Side-chain substitutions in a minibinder against a bacterial DNA repair methyltransferase

A binder at this site must cover a small nonpolar patch while also satisfying the charged side chains, hydroxyl groups and exposed loop backbone around it. The target is methylated-DNA--protein-cysteine methyltransferase from Desulfovibrionaceae, and the binder is a helical protein of 89 residues. All structures and outcomes here are predicted by computation, not measured.

Target sequence: MKRETITAGPLALTLEWEDGEIGALELGWSKGLRTSAALSDTARSLKQALERYVRGEAVRWPELPLALGRVSPFTRQVLEVLTREVPQGATLTYGELAARCGRPKAARAVGRAMAANRWPLVLPCHRVLGANGALTGYSNPAGLDLKRFLLELEGAL

Starting binder: MREFEVELEDYTPEQRREFRKLRAAFRILSIMLRDEEAVRENFEDFLKAVKHFREAYEEAKKLGLPEEIAEEADELLERSRRVEERLRR

This is the structural model for those sequences.
Amino acid sequence: MKRETITAGPLALTLEWEDGEIGALELGWSKGLRTSAALSDTARSLKQALERYVRGEAVRWPELPLALGRVSPFTRQVLEVLTREVPQGATLTYGELAARCGRPKAARAVGRAMAANRWPLVLPCHRVLGANGALTGYSNPAGLDLKRFLLELEGAL
Amino acid sequence: MREFEVELEDYTPEQRREFRKLRAAFRILSIMLRDEEAVRENFEDFLKAVKHFREAYEEAKKLGLPEEIAEEADELLERSRRVEERLRR
């Protein structure tokens, strides 16, 4: 399993390669991490975009070979709708995303799809909020701190 | 800086845009400075953050940045300078 790490500002992304596809992105704080000494063209492009992102710029992420076959067809649909329709600076609720996917009563299923997202940041699950506007979808306080940080950086909070 | 209200009705669209950029850059640099070991490990990223912050600060000053915010920005630049000097040794 190949891993490449990139950093920009206080953020780090680690790409986990599986058979020519990105099986997962690990998003976190850059503490204890360094950009890998040799980067693939894909990781280099992603680092350039991440650098623009941390400066507060609106970013179009490079086309990435995400291993989307690793998630259910429904999860893939939800992530694709989310990515296409909810730009940087915007948020929506789980129920609103469900409606955009043609399933207005499936908010809980959308929540499970967000938890199944293997490529945070690039597939922007941080932009989905609970019905009461609560920051949910991360399993620990460190995760909520990161979600809040991303939303603040994007101007959505 | 996080209390910096950038959406005031009295601000022009240009002021709001540039003040939001400054607030974002301030947050990035402030977070990085809380962990000097991480800064040492990613020194190039730190230098880029300082440069970006300085540029945003200069643009905001041209547009009438509030004095108390300018004082916070100057203090952050001084902290950054001290860290930079320490880590270049």
């Amino acid at each position: 399993m190949k891993r490449e790490t990139i950093t920009a500002g206080p953020l780090a992304l680690t790409l986990e390669w599986e058979d020519g596809e990105i099986g997962a992105l690990e998003l976190g704080w850059s503490k204890g991490l360094r950009t890998s000494a040799a980067l693939s063209d894909t990781a280099r492009s992603l680092k350039q975009a991440l650098e623009r992102y941390v400066r507060g710029e609106a970013v179009r992420w490079p086309e990435l070979p995400l291993a989307l076959g690793r998630v259910s067809p429904f999860t893939r649909q939800v992530l694709e709708v989310l990515t296409r329709e909810v730009p940087q600076g915007a948020t929506l609720t789980y129920g609103e995303l469900a409606a955009r996917c043609g399933r207005p009563k499936a908010a809980r299923a959308v929540g499970r799809a967000m938890a199944a997202n293997r490529w945070p940041l690039v597939l922007p699950c941080h932009r989905v909020l609970g019905a009461n506007g609560a920051l949910t979808g991360y399993s620990n306080p460190a995760g909520l701190d990161l979600k809040r940080f991303l939303l603040e950086l994007e101007g959505a909070l | 800086m996080r209390e910096f209200e950038v959406e005031l009705e009295d601000y022009t669209p240009e002021q709001r845009r540039e003040f939001r950029k400054l607030r974002a850059a301030f947050r990035i640099l402030s977070i990085m400075l809380r962990d000097e070991e991480a800064v040492r490990e990613n020194f190039e990223d730190f230098l880029k953050a300082v440069k970006h912050f300085r540029e945003a600060y200069e643009e905001a000053k041209k547009l009438g940045l509030p004095e108390e915010i300018a004082e916070e920005a100057d203090e952050l630049l001084e902290r950054s300078r001290r860290v930079e000097e320490r880590l270049r040794r």

In the starting model, the binder's first helix sets Ile28, Ile31 and Met32 against a patch formed by target Gly9, Pro10, Val54 and Phe149. Binder Asp35, Glu41 and Asn42 follow the target loop from Lys31 to Arg34, while Asp45, Lys48 and His52 face a charged target helix. Each variant is made from, and compared with, the best design so far, called the parent. All substitutions are in the binder.

N42D comes out far behind in the prediction. Asn42, in a binder loop, hydrogen-bonds to target Thr7 and the backbone of Leu33, whereas the variant cannot be placed reliably on the target. Aspartate keeps the shape but adds charge and lacks the amide's hydrogen-bond donor, either of which may matter.

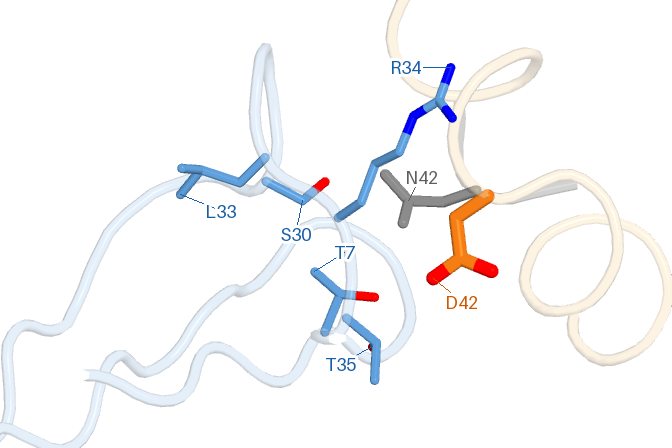
N42D overlaid on the parent's pose near target Thr7 and Leu33, with the old side chain gray, the new one orange and target residues blue. Dashes in these pictures mark polar contacts in a single prediction; the description keeps to bonds found in a majority of the models.

The combination M32R, E41D, K48M and H52F also falls far behind, with no dependable binding pose. It puts charge where Met32 covers target Gly9 and Pro10, shortens the side chain reaching the Gly32 backbone, and removes the groups that bond to Glu51 and the Arg55 backbone. No one substitution can be blamed.

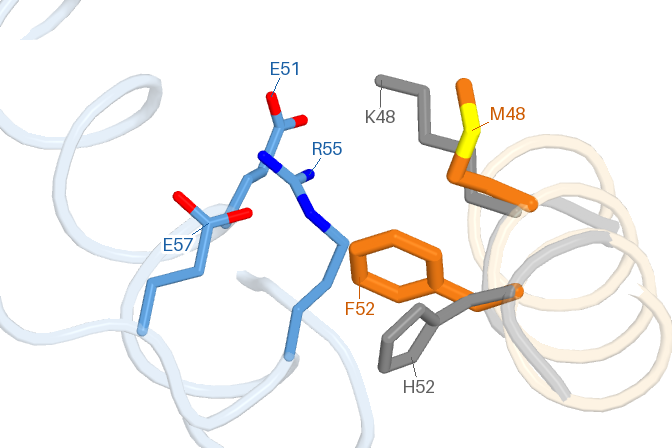
H52F and K48M overlaid on the parent's pose near target Glu51 and Arg55.

N42W comes out plainly behind, and its placement is uncertain. A bulky indole probably cannot reproduce the small amide's bridge between target Thr7 and Leu33.

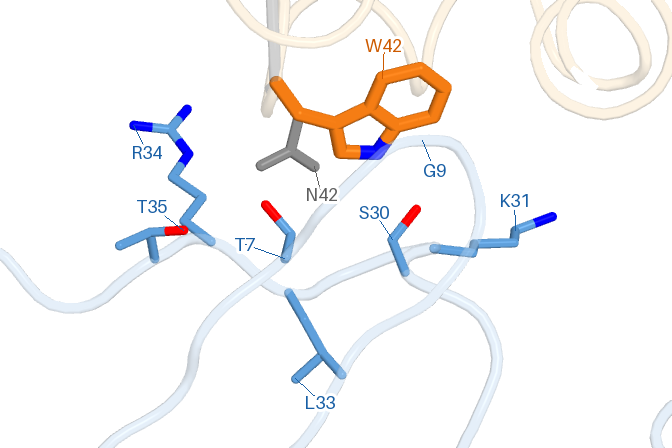
N42W overlaid on the parent's pose near target Thr7, Leu33 and Arg34.

With D45Q, the prediction puts the variant far behind. Asp45, on the third helix, hydrogen-bonds to target Thr7 and forms a salt bridge with Lys47, although it lies near the like-charged Glu51. Glutamine would relieve that repulsion, yet no trustworthy pose emerges, suggesting that the short carboxylate gives more than it costs.

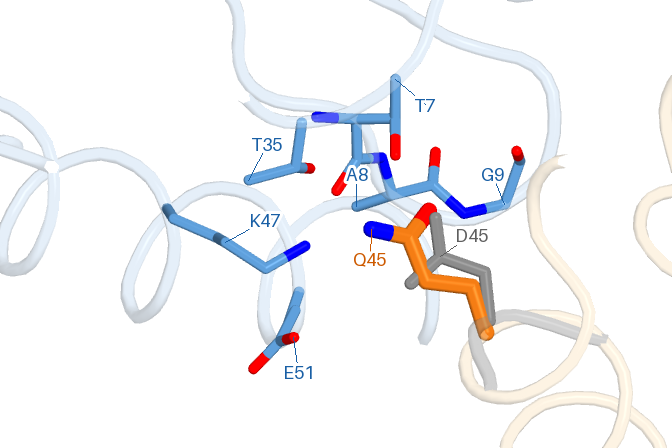
D45Q overlaid on the parent's pose near target Thr7, Lys47 and Glu51.

E41S is clearly behind the parent. From the second helix, Glu41 hydrogen-bonds to the backbone of target Gly32 and rests against Arg34. Serine may be too short to reach this loop, though the new pose is too uncertain to confirm it.

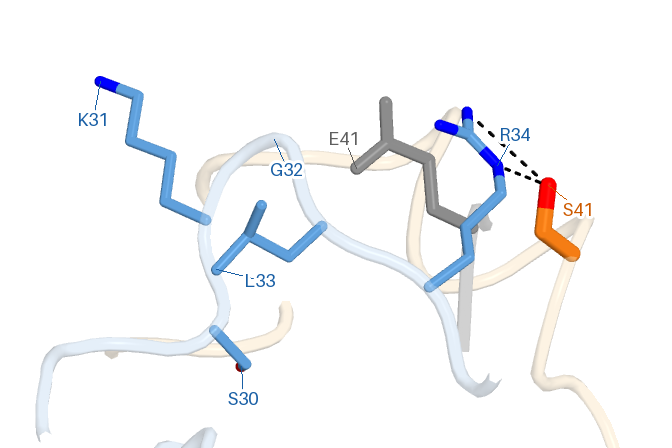
E41S beside target Gly32, Leu33 and Arg34.

I28R lands far behind in the prediction and has no settled pose. Ile28 sits against target Pro10, Val54 and Phe149, where a long, charged side chain would probably lose water without finding a compensating partner.

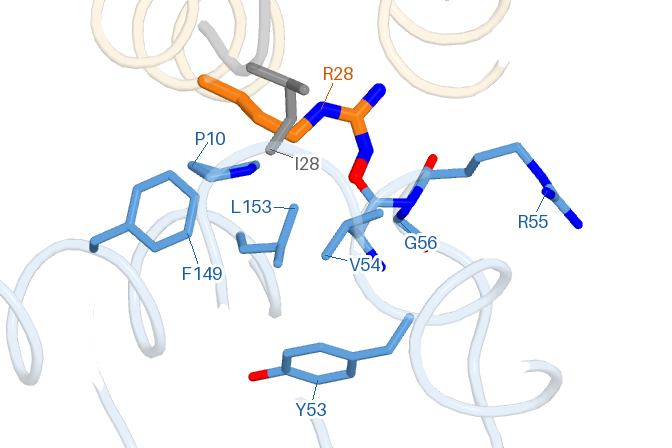
I28R beside target Pro10, Val54 and Phe149.

Together, A24E, R27D, I28K and N42A come out far behind, again without a reliable placement. Charges replace Ala24, which grazes target Leu153, and the nonpolar Ile28. An acid replaces Arg27 beside target Glu152, and position 42 can no longer make side-chain hydrogen bonds. Any of these could contribute.

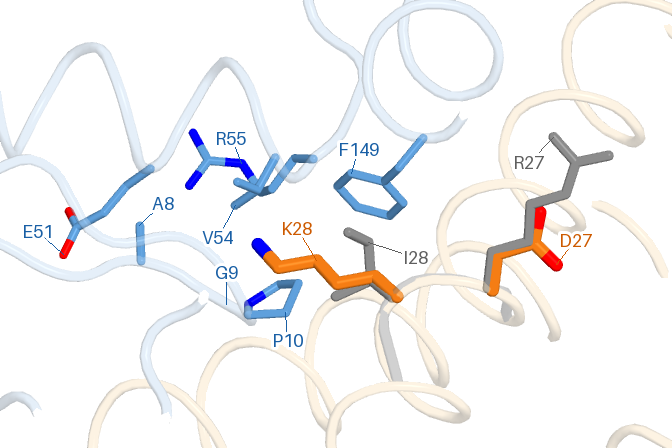
R27D and I28K overlaid on the parent's pose near target Pro10, Val54 and Phe149.

K48D comes out plainly behind. The salt bridge from Lys48 to target Glu51 disappears, and the aspartate finds no lasting partner, as expected for an acid facing another acid. Elsewhere, binder Glu41 loses its hydrogen bond to the Gly32 backbone.

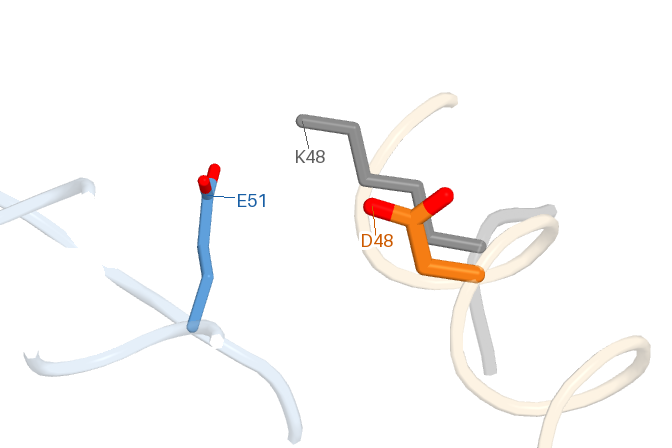
K48D beside target Glu51.

D45Y trails the parent by a wide margin, with no credible pose. Like glutamine, tyrosine is larger than aspartate and cannot form the salt bridge with target Lys47, so charge, fit or both may be responsible.

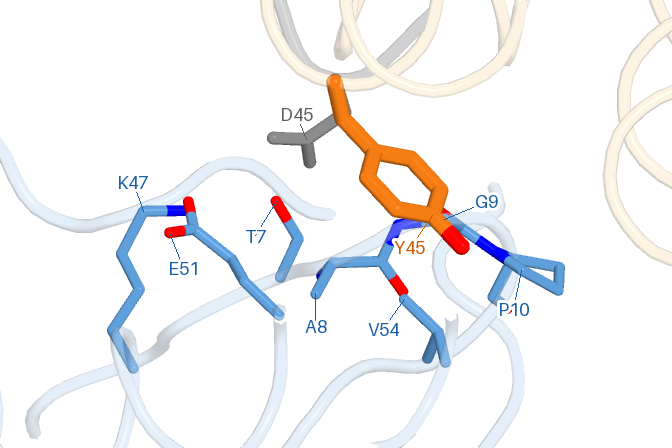
D45Y overlaid on the parent's pose near target Thr7, Lys47 and Glu51.

A38T comes out far ahead in the prediction. Ala38, on the second helix, only brushes target Lys31, whereas threonine nestles against Ser30 and Lys31 and hydrogen-bonds to the Gly32 backbone. Binder Glu41 gives up its own bond to that backbone, and Asn42 gains contact with target Arg34. A short side chain offering both a methyl and a hydroxyl seems well suited to this exposed loop. This variant becomes the parent.

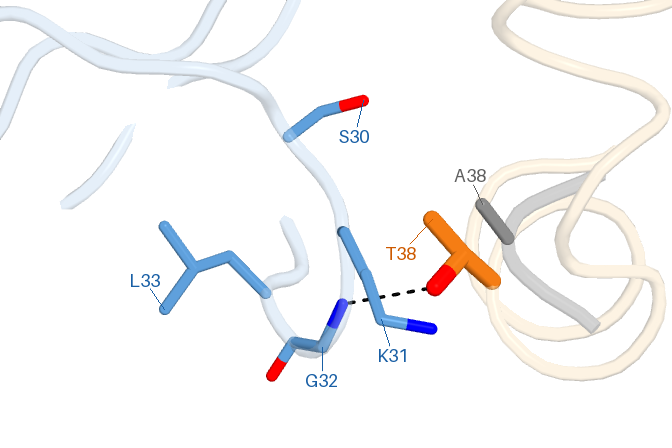
A38T beside target Ser30, Lys31 and Gly32.

I31V drops far behind the new parent. Ile31 touches target Pro10, Trp29 and Phe149, but valine, one carbon shorter, no longer reaches Phe149. Binder Asp45 also loses its salt bridge to Lys47 while gaining contact with Ala8, and Asn42 leaves Arg34. The missing carbon may therefore affect how the whole binder sits.

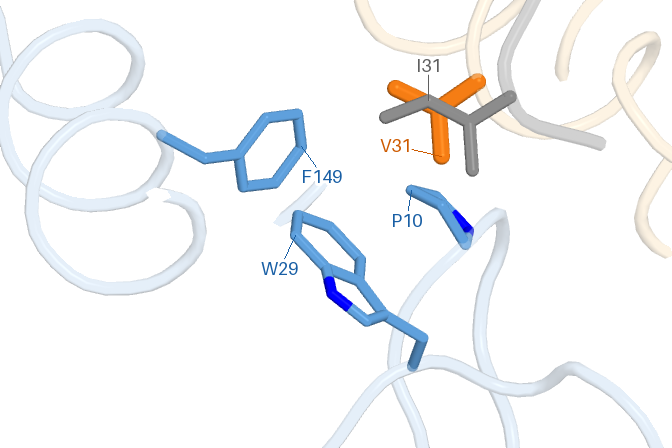
I31V beside target Pro10, Trp29 and Phe149.

The set R27E, I31A, D35T and K48S comes out far behind and cannot be positioned with confidence. In this parent, Arg27 lies against target Phe149 and pairs with Glu152, Asp35 touches Lys31, and Lys48 pairs with Glu51. Losing both salt bridges and most of the Ile31 side chain could explain the result, but their shares are unknown.

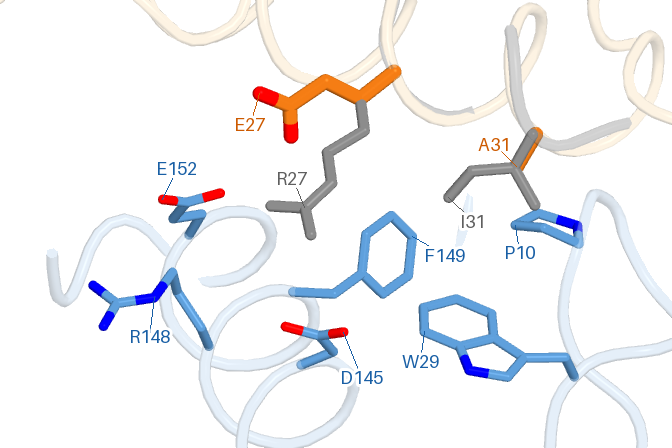
R27E and I31A overlaid on the parent's pose near target Pro10, Trp29, Phe149 and Glu152.

For N42Y, the outcome is far behind the parent, with an unresolved pose. Tyrosine replaces the amide that bonds to target Thr7 and Leu33 and touches Arg34. Taken with aspartate and tryptophan, it suggests that this position needs both the size and the bonding pattern of asparagine.

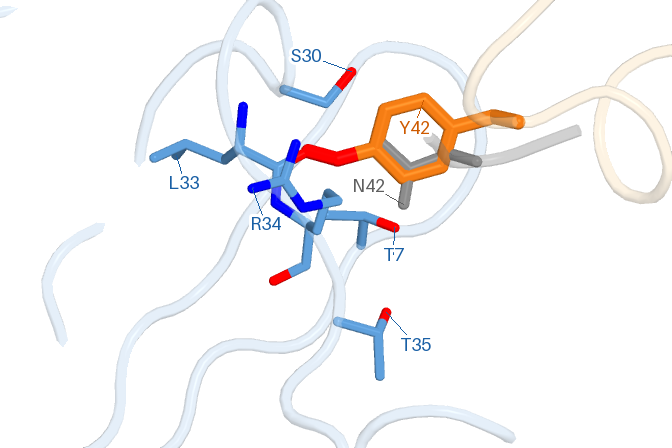
N42Y beside target Thr7, Leu33 and Arg34.

D35H likewise comes out far behind, lacking a dependable pose. Asp35, in a binder loop, lies against target Lys31 and formed a salt bridge with it in the starting model. Histidine may lose a useful attraction or disturb the loop, but that contact alone hardly explains so large an effect.

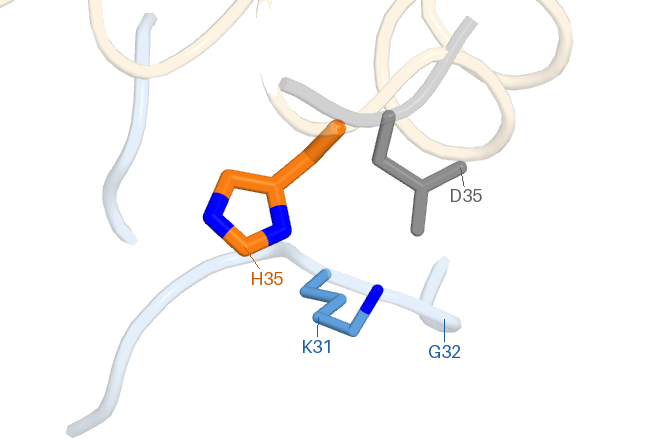
D35H overlaid on the parent's pose near target Lys31 and Gly32.

E41M moves plainly ahead in the prediction. In this parent, Glu41 touches target Arg34 and forms a salt bridge with it. Methionine surrenders the bridge but lies along Gly32, Leu33 and Arg34. Given the serine result, reach and surface coverage appear more useful here than charge, at least with binder Thr38 now bonding to Gly32. The substitution is carried forward.

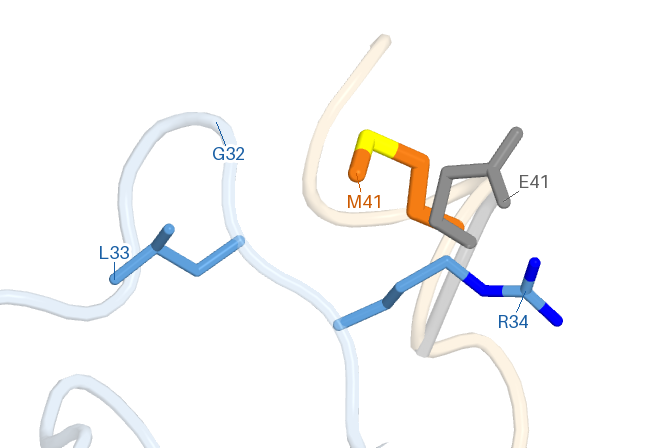
E41M beside target Gly32, Leu33 and Arg34.

E7G, I28V, F53M and I69V together come out about level with the parent, which is retained. Binder positions 7, 53 and 69 make no persistent target contact before or after. Val28 keeps target Pro10 and Phe149 but loses Val54, while binder Arg23 and His52 gain hydrogen bonds to the backbones of Leu157 and Arg55, respectively. Valine seems tolerated at position 28, although opposing effects could be cancelling.

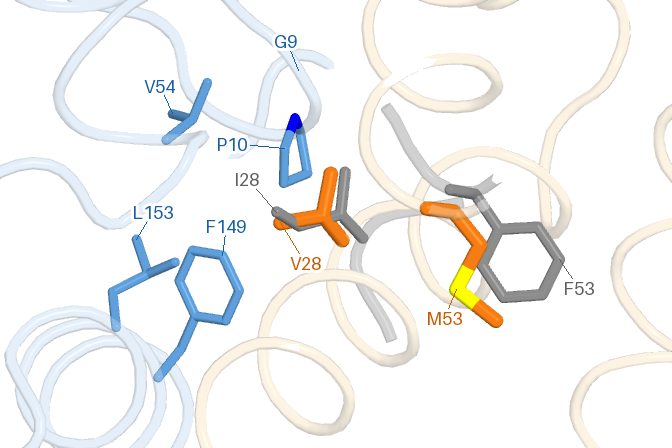
I28V and F53M, with target Pro10, Val54 and Phe149.

D10E, A24V, I28V and R34E jointly come out plainly ahead, and all are kept. Binder positions 10 and 34 have no steady hold on the target in either form. Val24 sits against target Leu153, which alanine only grazed, while Val28 again loses Val54 and binder His52 again bonds to the Arg55 backbone. Since those last changes also occurred in the level variant, the added nonpolar contact at position 24 is a plausible source of the gain, but no variant isolates it.

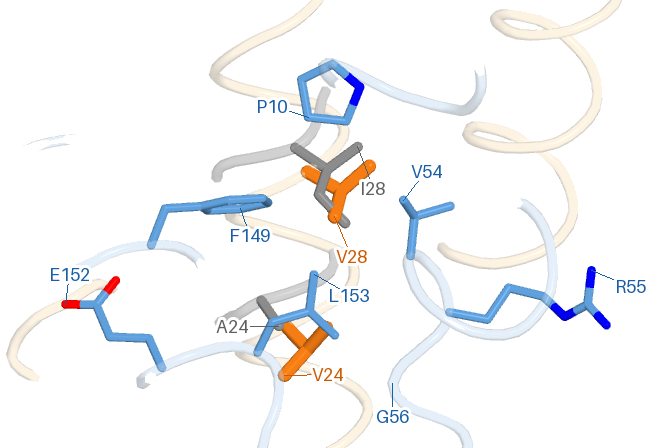
I28V and A24V beside target Pro10, Val54, Phe149 and Leu153.

The best design overall carries D10E, A24V, I28V, R34E, A38T and E41M. It comes out far ahead of the start in the prediction, and its interface is modelled with confidence.

Final binder: MREFEVELEEYTPEQRREFRKLRVAFRVLSIMLEDEETVRMNFEDFLKAVKHFREAYEEAKKLGLPEEIAEEADELLERSRRVEERLRR

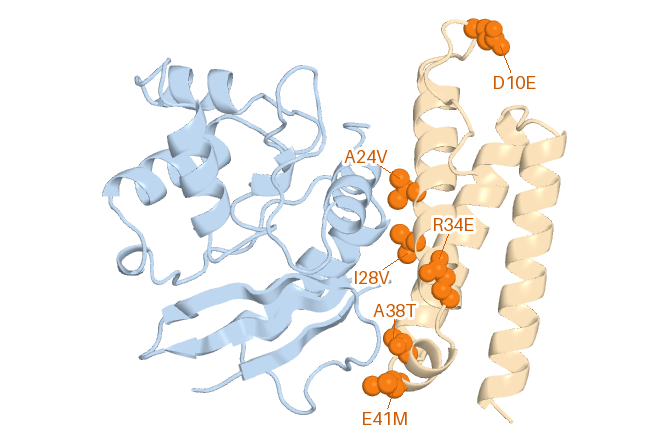
The final complex, with the target pale blue, the binder pale orange and side chains that differ from the start as orange spheres.

The predictions favor a nonpolar face on the binder's first helix: isoleucine at 31 to span target Pro10, Trp29 and Phe149, valine or isoleucine at 28, and, less certainly, valine at 24 against Leu153. Along the target loop, they favor threonine at binder position 38, methionine at 41, aspartate at 35 and asparagine at 42. Complementary charges border these contacts, with binder Asp45 meeting target Lys47 and Lys48 meeting Glu51. Binder Arg27, Met32 and His52 also remain in the interface, but were never varied alone. The predictions disfavor charge at 28, a shorter side chain at 31, histidine at 35, serine at 41, an acid or large ring at 42, larger neutral residues at 45, and an acid at 48.